# Designing a minibinder against a TA06 hydrogenase

The target, a hydrogenase sequence (possibly a single domain) from Bacteria division TA06: MRGKVDEILDRYDGGQEVLVPILQDISEEFNWLPADVLVRISQAKRIPIEHIVRIATFYKSFSLVPRGKHIITVCLGTACHVKGAGRILDRFERELDIKVGETTPDMQFTLQGVRCIGCCGLSPVITIGDDLYGKLNAADAVALLDRYKD

The starting binder, 93 residues long: GKLEEIIEIAKRVYGEEFDSFLENYYEYLEDYFDYEFLRRLAAIVNVYGLYGEGAEELIKALKILEEFVEEKGYNELARYVEEAIKDIEEILQ

Predicted starting complex, target first:
């Protein structure tokens, strides 16, 4: 970790103006922004830690905690819940052997629920990354995971 | 209660941006303090704690967060917070 971080830092001359590219390279290498790495960026580039945190939380693509390569989001809004989103979520938890909010040990999937995706006519709705899938039963939802494995 | 303590931690971490959020969404805060919000908040407190300024106060904040996420059943997040506390305590020594 330390050696790769130093390589990334050496690619960029400057301070705050090069912060976003640095964070992008860190995120690409590690799939998240480790806390100790952010502190090192602050020290090496003399960027206030508060600014680094503000930028790291502003961009949706950055994560301050480990996240899987593919983010599975199950809509748990009222319409989706009535149409079986809970069973889809439960099935994902069993198939991936994780709880909602957790990431698989192989770092392939993060499972999450949200209250509303805004696609009530397509209930039940999930997303995997940027891909939206509607009107699924639990078996069809889990079968989608094969499209995203290696 | 614990919600009010979480609000104070969020104010400390986000500053003026969270104050603006509070003005617009105060009535919905429990719905917004879901797993992702708490996970992000815990991560930010960890960053500040490892940075070193005010680390003792930040450990207190993480202990409050740990209790709150345990009450919610967020076990992975609770382990993350527990490890963050240990990491910050090592720096203080």
């Amino acid at each position: 970790m330390r050696g790769k971080v130093d390589e990334i830092l050496d690619r960029y001359d400057g301070g705050q103006e090069v912060l976003v590219p640095i964070l992008q390279d860190i995120s690409e290498e590690f799939n998240w922004l480790p806390a100790d790495v952010l502190v090192r960026i602050s020290q090496a580039k003399r960027i206030p830690i508060e600014h680094i945190v503000r930028i790291a939380t502003f961009y949706k693509s950055f994560s301050l905690v480990p996240r899987g390569k593919h983010i599975i989001t199950v809509c748990l809004g009222t319409a989706c819940h009535v149409k079986g989103a809970g069973r889809i979520l439960d099935r994902f938890e069993r198939e991936l052997d994780i709880k909602v909010g957790e990431t698989t040990p192989d770092m392939q999937f993060t499972l999450q629920g949200v209250r509303c995706i805004g696609c009530c006519g397509l209930s039940p709705v999930i997303t995997i990354g940027d891909d939206l899938y509607g009107k699924l039963n639990a078996a069809d939802a889990v079968a989608l995971l094969d499209r995203y494995k290696d | 209660g614990k919600l009010e303590e979480i609000i104070e931690i969020a104010k400390r971490v986000y500053g003026e941006e969270f104050d603006s959020f509070l003005e617009n969404y105060y009535e919905y805060l429990e719905d917004y303090f879901d797993y992702e919000f708490l996970r992000r908040l815990a991560a930010i407190v960890n960053v500040y704690g490892l940075y070193g300024e005010g680390a003792e106060e930040l450990i207190k904040a993480l202990k409050i967060l740990e209790e709150f996420v345990e009450e919610k059943g967020y076990n992975e997040l609770a382990r993350y917070v527990e490890e963050a506390i240990k990491d910050i305590e090592e720096i203080l020594q």

The site includes a largely nonpolar patch formed by the target's Ala35, Val39, Ile49, Val53 and Leu64, bordered by charged residues such as Asp36, Arg54 and Glu102. The binder lays its third helix across this surface, flanked by helices 2 and 5. All structures here are computer models, and every effect on binding is a prediction drawn from them, not a measurement.

## The two ends of helix 3

Problem: Is the L50R variant predicted to retain less affinity than the starting design?

Solution: Yes, it retains less in the model. The binder's Leu50 rests against the target's Ala35 and Asp36, whereas the variant finds no reliable pose. Arginine could in principle pair with Asp36, but compact nonpolar packing seems to matter more.

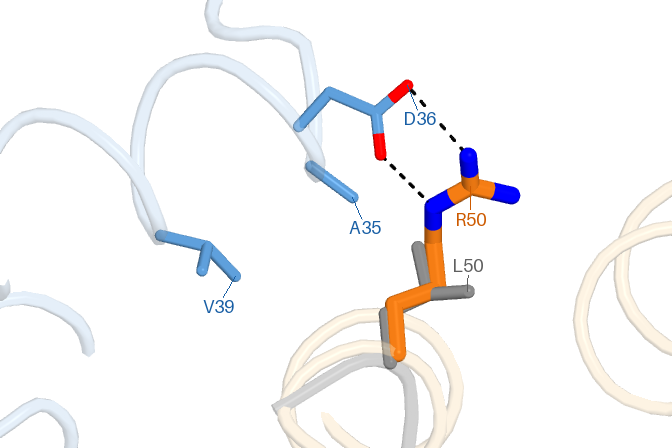
L50R beside the target's Ala35, Asp36 and Val39, with the old side chain gray, the new one orange and target residues blue. Here and below, any dashes link polar atoms that lie close in one sampled model; the text goes by what most predictions agree on, which may be fewer bonds.

Problem: Is E36K predicted to strengthen or weaken binding?

Solution: It is predicted to weaken it. The binder's Glu36 only grazes the target's Gln112, yet with lysine the binding mode becomes uncertain. So slight a contact does not explain the loss, though the charge reversal may matter.

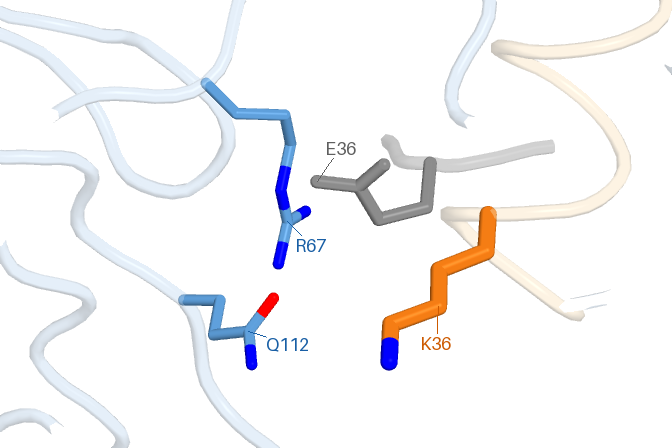
E36K near the target's Arg67 and Gln112.

Problem: Would Y35E likely compromise the binder's hold on the target?

Solution: Yes, the modelled hold loosens. The binder's Tyr35 lies against the target's Gly101 and hydrogen-bonds to its backbone, while the variant has no convincing placement. Glutamate probably cannot replace the ring's packing, and may be repelled by the target's Glu102.

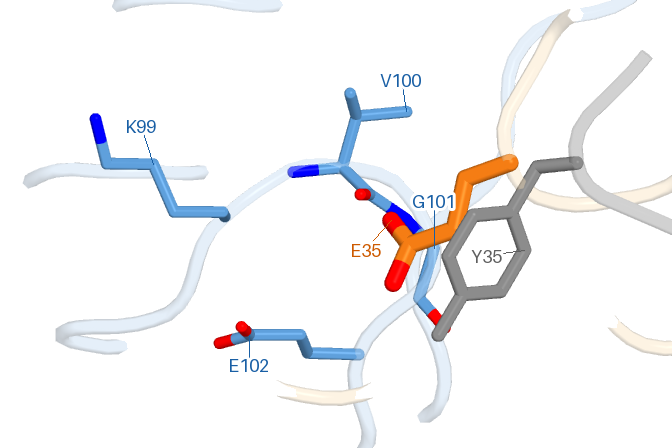
Y35E, laid onto the earlier design's pose, with the target's Lys99, Val100, Gly101 and Glu102.

## Helix 5 and the nonpolar patch

Problem: Is Y80I harmful or helpful to predicted binding?

Solution: Neither, apparently. The binder's Tyr80 touches the target's Val65, and the shorter isoleucine makes no lasting contact. That packing seems dispensable in the starting design.

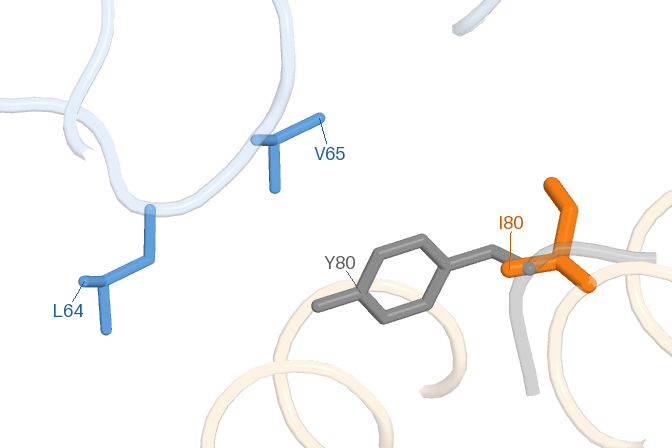
Y80I near the target's Leu64 and Val65.

Problem: Does the V47A variant retain less predicted affinity than the best design so far?

Solution: Yes, it retains less. The binder's Val47 nestles among the target's Ala35, Leu38, Ile49 and Val53. With alanine, no dependable pose emerges, probably because removing two methyl groups leaves this hydrophobic hollow underfilled.

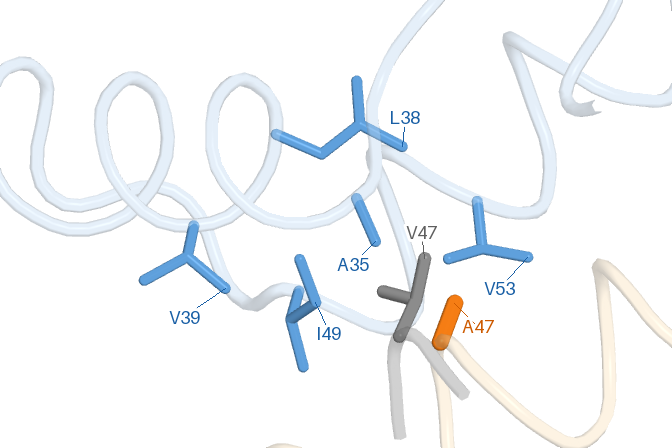
V47A among the target's Ala35, Leu38, Val39, Ile49 and Val53.

Problem: Is R79H expected to strengthen or weaken binding?

Solution: Neither; predicted binding stays about the same. Neither arginine nor histidine at binder position 79 touches the target consistently, so there seems little to gain or lose.

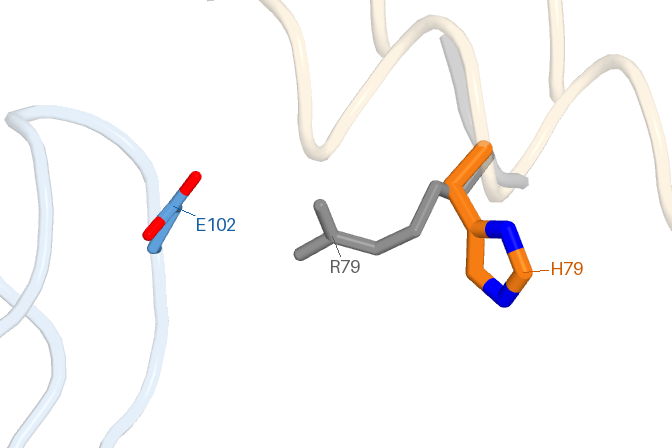
R79H near the target's Glu102.

Problem: Would Y48F likely compromise the binder's grip?

Solution: Unlikely; the modelled grip tightens, and this variant becomes the best design so far. The binder's Phe48 meets the target's Ile49, Glu50 and Val53, just as Tyr48 does, but the pose shifts. The binder's Ser20 now hydrogen-bonds to the target's Arg54, and its Phe21 reaches Glu50 and Val53, while its Tyr35 stops packing against Gly101. The gain may owe more to this repositioning than to the ring itself.

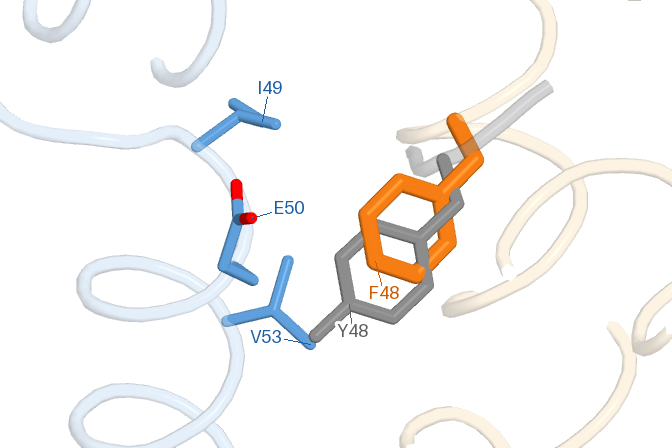
Y48F against the target's Ile49, Glu50 and Val53.

Problem: Is Y51W harmful or helpful in the model?

Solution: Neither, apparently, so tyrosine stays. The binder's Tyr51 covers the target's Val39 and Ile49, and tryptophan extends to Ser42 as well. Elsewhere, the binder's Tyr32 meets the target's Leu76 and Leu89, and its Tyr35 returns to Gly101. Extra contacts do not necessarily improve predicted binding.

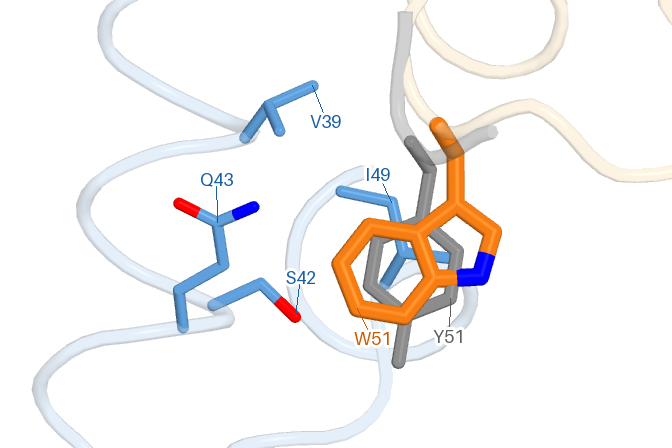
Y51W beside the target's Val39, Ser42, Gln43 and Ile49.

## The Glu102 loop and the face of helix 3

Problem: Is the E76S variant predicted to retain less affinity than the best design so far?

Solution: No, it holds far more in the model, and E76S is carried forward alongside Y48F. The binder's Glu76 presses against the target's Glu102, placing like charges together. Ser76 instead hydrogen-bonds to Glu102 through both backbone and side chain, and to the backbone of Thr103. The binder's Tyr35 also gains packing on Gly101 and a hydrogen bond to Glu102, and its Tyr32 reaches the target's Leu76. A small, neutral hydrogen-bond donor probably relieves the repulsion and lets the target's loop settle close.

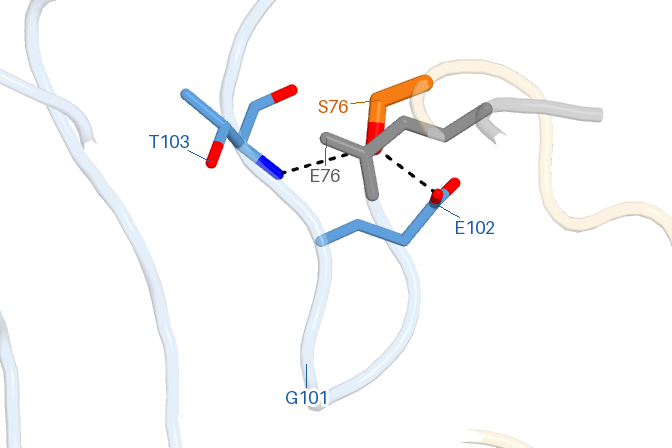
E76S beside the target's Gly101, Glu102 and Thr103.

Problem: Is N46L predicted to strengthen or weaken binding?

Solution: It is predicted to weaken it greatly. Asparagine and leucine at binder position 46 both touch the target's Ala35. With leucine, however, the binder's Arg40 loses its packing and hydrogen bond to the target's Thr57, and its Ile44 leaves Val53. The change may disturb how helix 3 is seated.

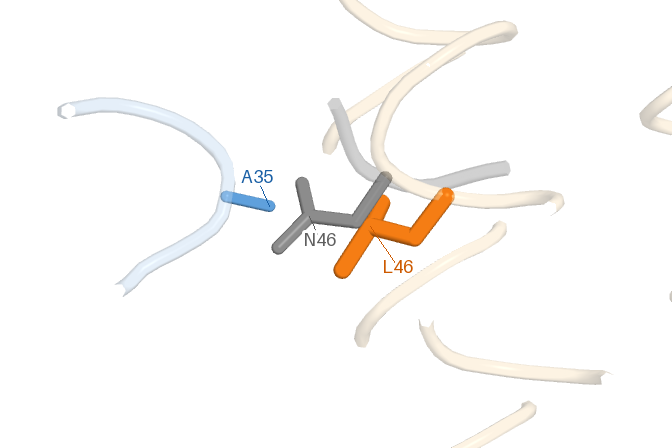
N46L beside the target's Ala35.

Problem: Would the reversal F48Y likely compromise the hold?

Solution: Unlikely; the predicted hold stays about the same, and phenylalanine remains. The binder's Tyr48 keeps the target's Ile49 and Val53 but loses Glu50. Phenylalanine's earlier advantage thus seems to depend on context, fading once Ser76 is present.

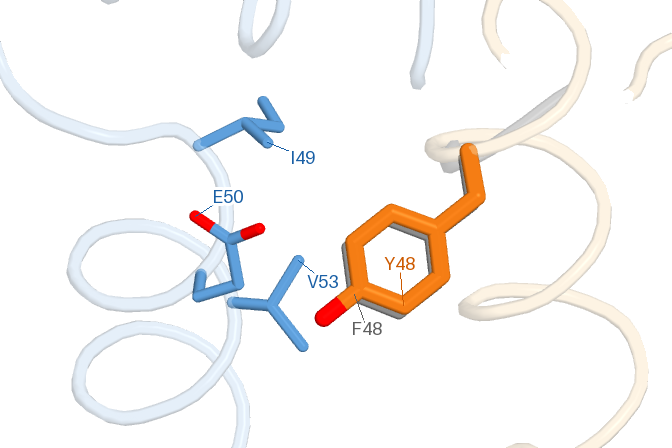
F48Y against the target's Ile49, Glu50 and Val53.

Problem: Is R39L harmful or helpful to predicted binding?

Solution: Very harmful, apparently. Leucine preserves the contact between the binder's Arg39 and the target's Val65, but the binder's Tyr35 and Ser76 each lose a hydrogen bond to the target's Glu102. Arginine's length or positive charge may support that network indirectly.

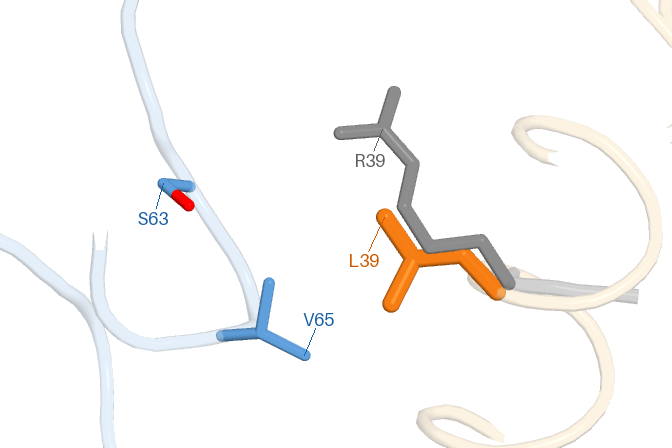
R39L near the target's Ser63 and Val65.

Problem: Does the N46S variant retain less predicted affinity than the best design so far?

Solution: Yes, far less. Unlike Asn46, the binder's Ser46 falls short of the target's Ala35. The binder's Tyr74 gains contact with the target's Glu102, but its Tyr35 loses a hydrogen bond there. Since both a nonpolar and a smaller polar replacement fare badly, asparagine's combination of size and polarity probably matters.

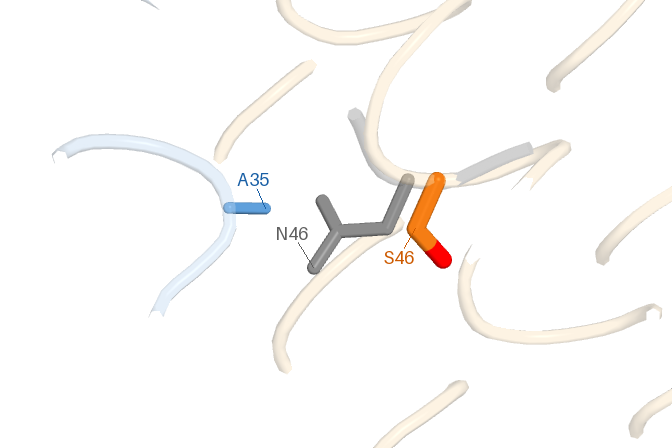
N46S beside the target's Ala35.

## The loop before helix 3

Problem: Is F33Y expected to strengthen or weaken binding?

Solution: It is expected to strengthen it, and joins Y48F and E76S in the best design so far. The binder's Phe33 has no stable contact, whereas Tyr33 lies along the target's Gly113, Val114 and Arg115 and hydrogen-bonds to the Arg115 backbone. The added hydroxyl plausibly anchors the ring. At the target's Thr57, the binder gains a backbone hydrogen bond from Tyr25 and loses packing from Arg40.

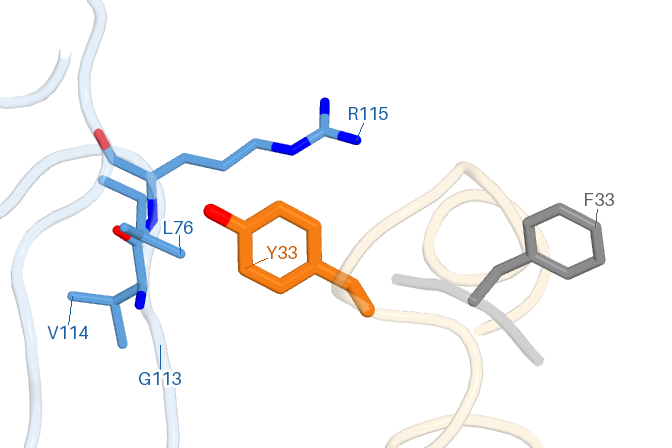
F33Y with the target's Leu76, Gly113, Val114 and Arg115.

Problem: Would D31I likely compromise the binder's hold?

Solution: Yes, the modelled hold weakens, so aspartate stays. Neither residue at binder position 31 steadily touches the target. Yet the binder's Tyr25 loses its hydrogen bond to the target's Thr57, and its Tyr32 leaves the target's Leu76. Aspartate may help shape the loop that presents both tyrosines.

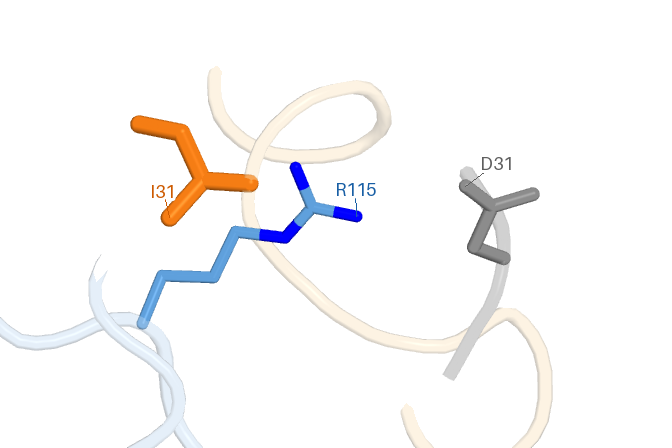
D31I near the target's Arg115, with the old binder laid onto the new pose.

## The whole interface

The best design overall carries F33Y/Y48F/E76S. It has a confidently modelled interface and is predicted to bind far better than the start.

Its sequence: GKLEEIIEIAKRVYGEEFDSFLENYYEYLEDYYDYEFLRRLAAIVNVFGLYGEGAEELIKALKILEEFVEEKGYNSLARYVEEAIKDIEEILQ

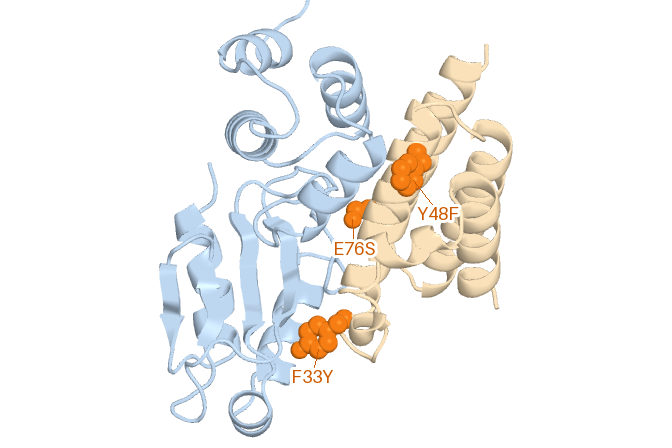
The final complex, with the target pale blue, the binder pale orange and the side chains that differ from the start as orange spheres.

The predictions favor a hydrophobic center on the binder, with Val47 filling the hollow by the target's Ile49 and Val53, and Leu50 covering Ala35. Aromatic rings suit binder positions 48 and 51, with some latitude in which ring is used.

Around that center, they favor neutral hydrogen-bond donors: the binder's Ser76 at the target's Glu102 and Thr103, and its Tyr33 and Tyr35 at the strand and loop around Gly113 and Gly101. The binder's Asp31, Glu36, Arg39 and Asn46 are worth keeping despite few or no direct contacts, while positions 79 and 80 tolerate the substitutions tried.

In these models, the things to avoid are an acidic side chain facing the target's Glu102, a smaller residue at binder position 47, arginine at 50, and nonpolar replacements for the polar residues at 31, 39 and 46.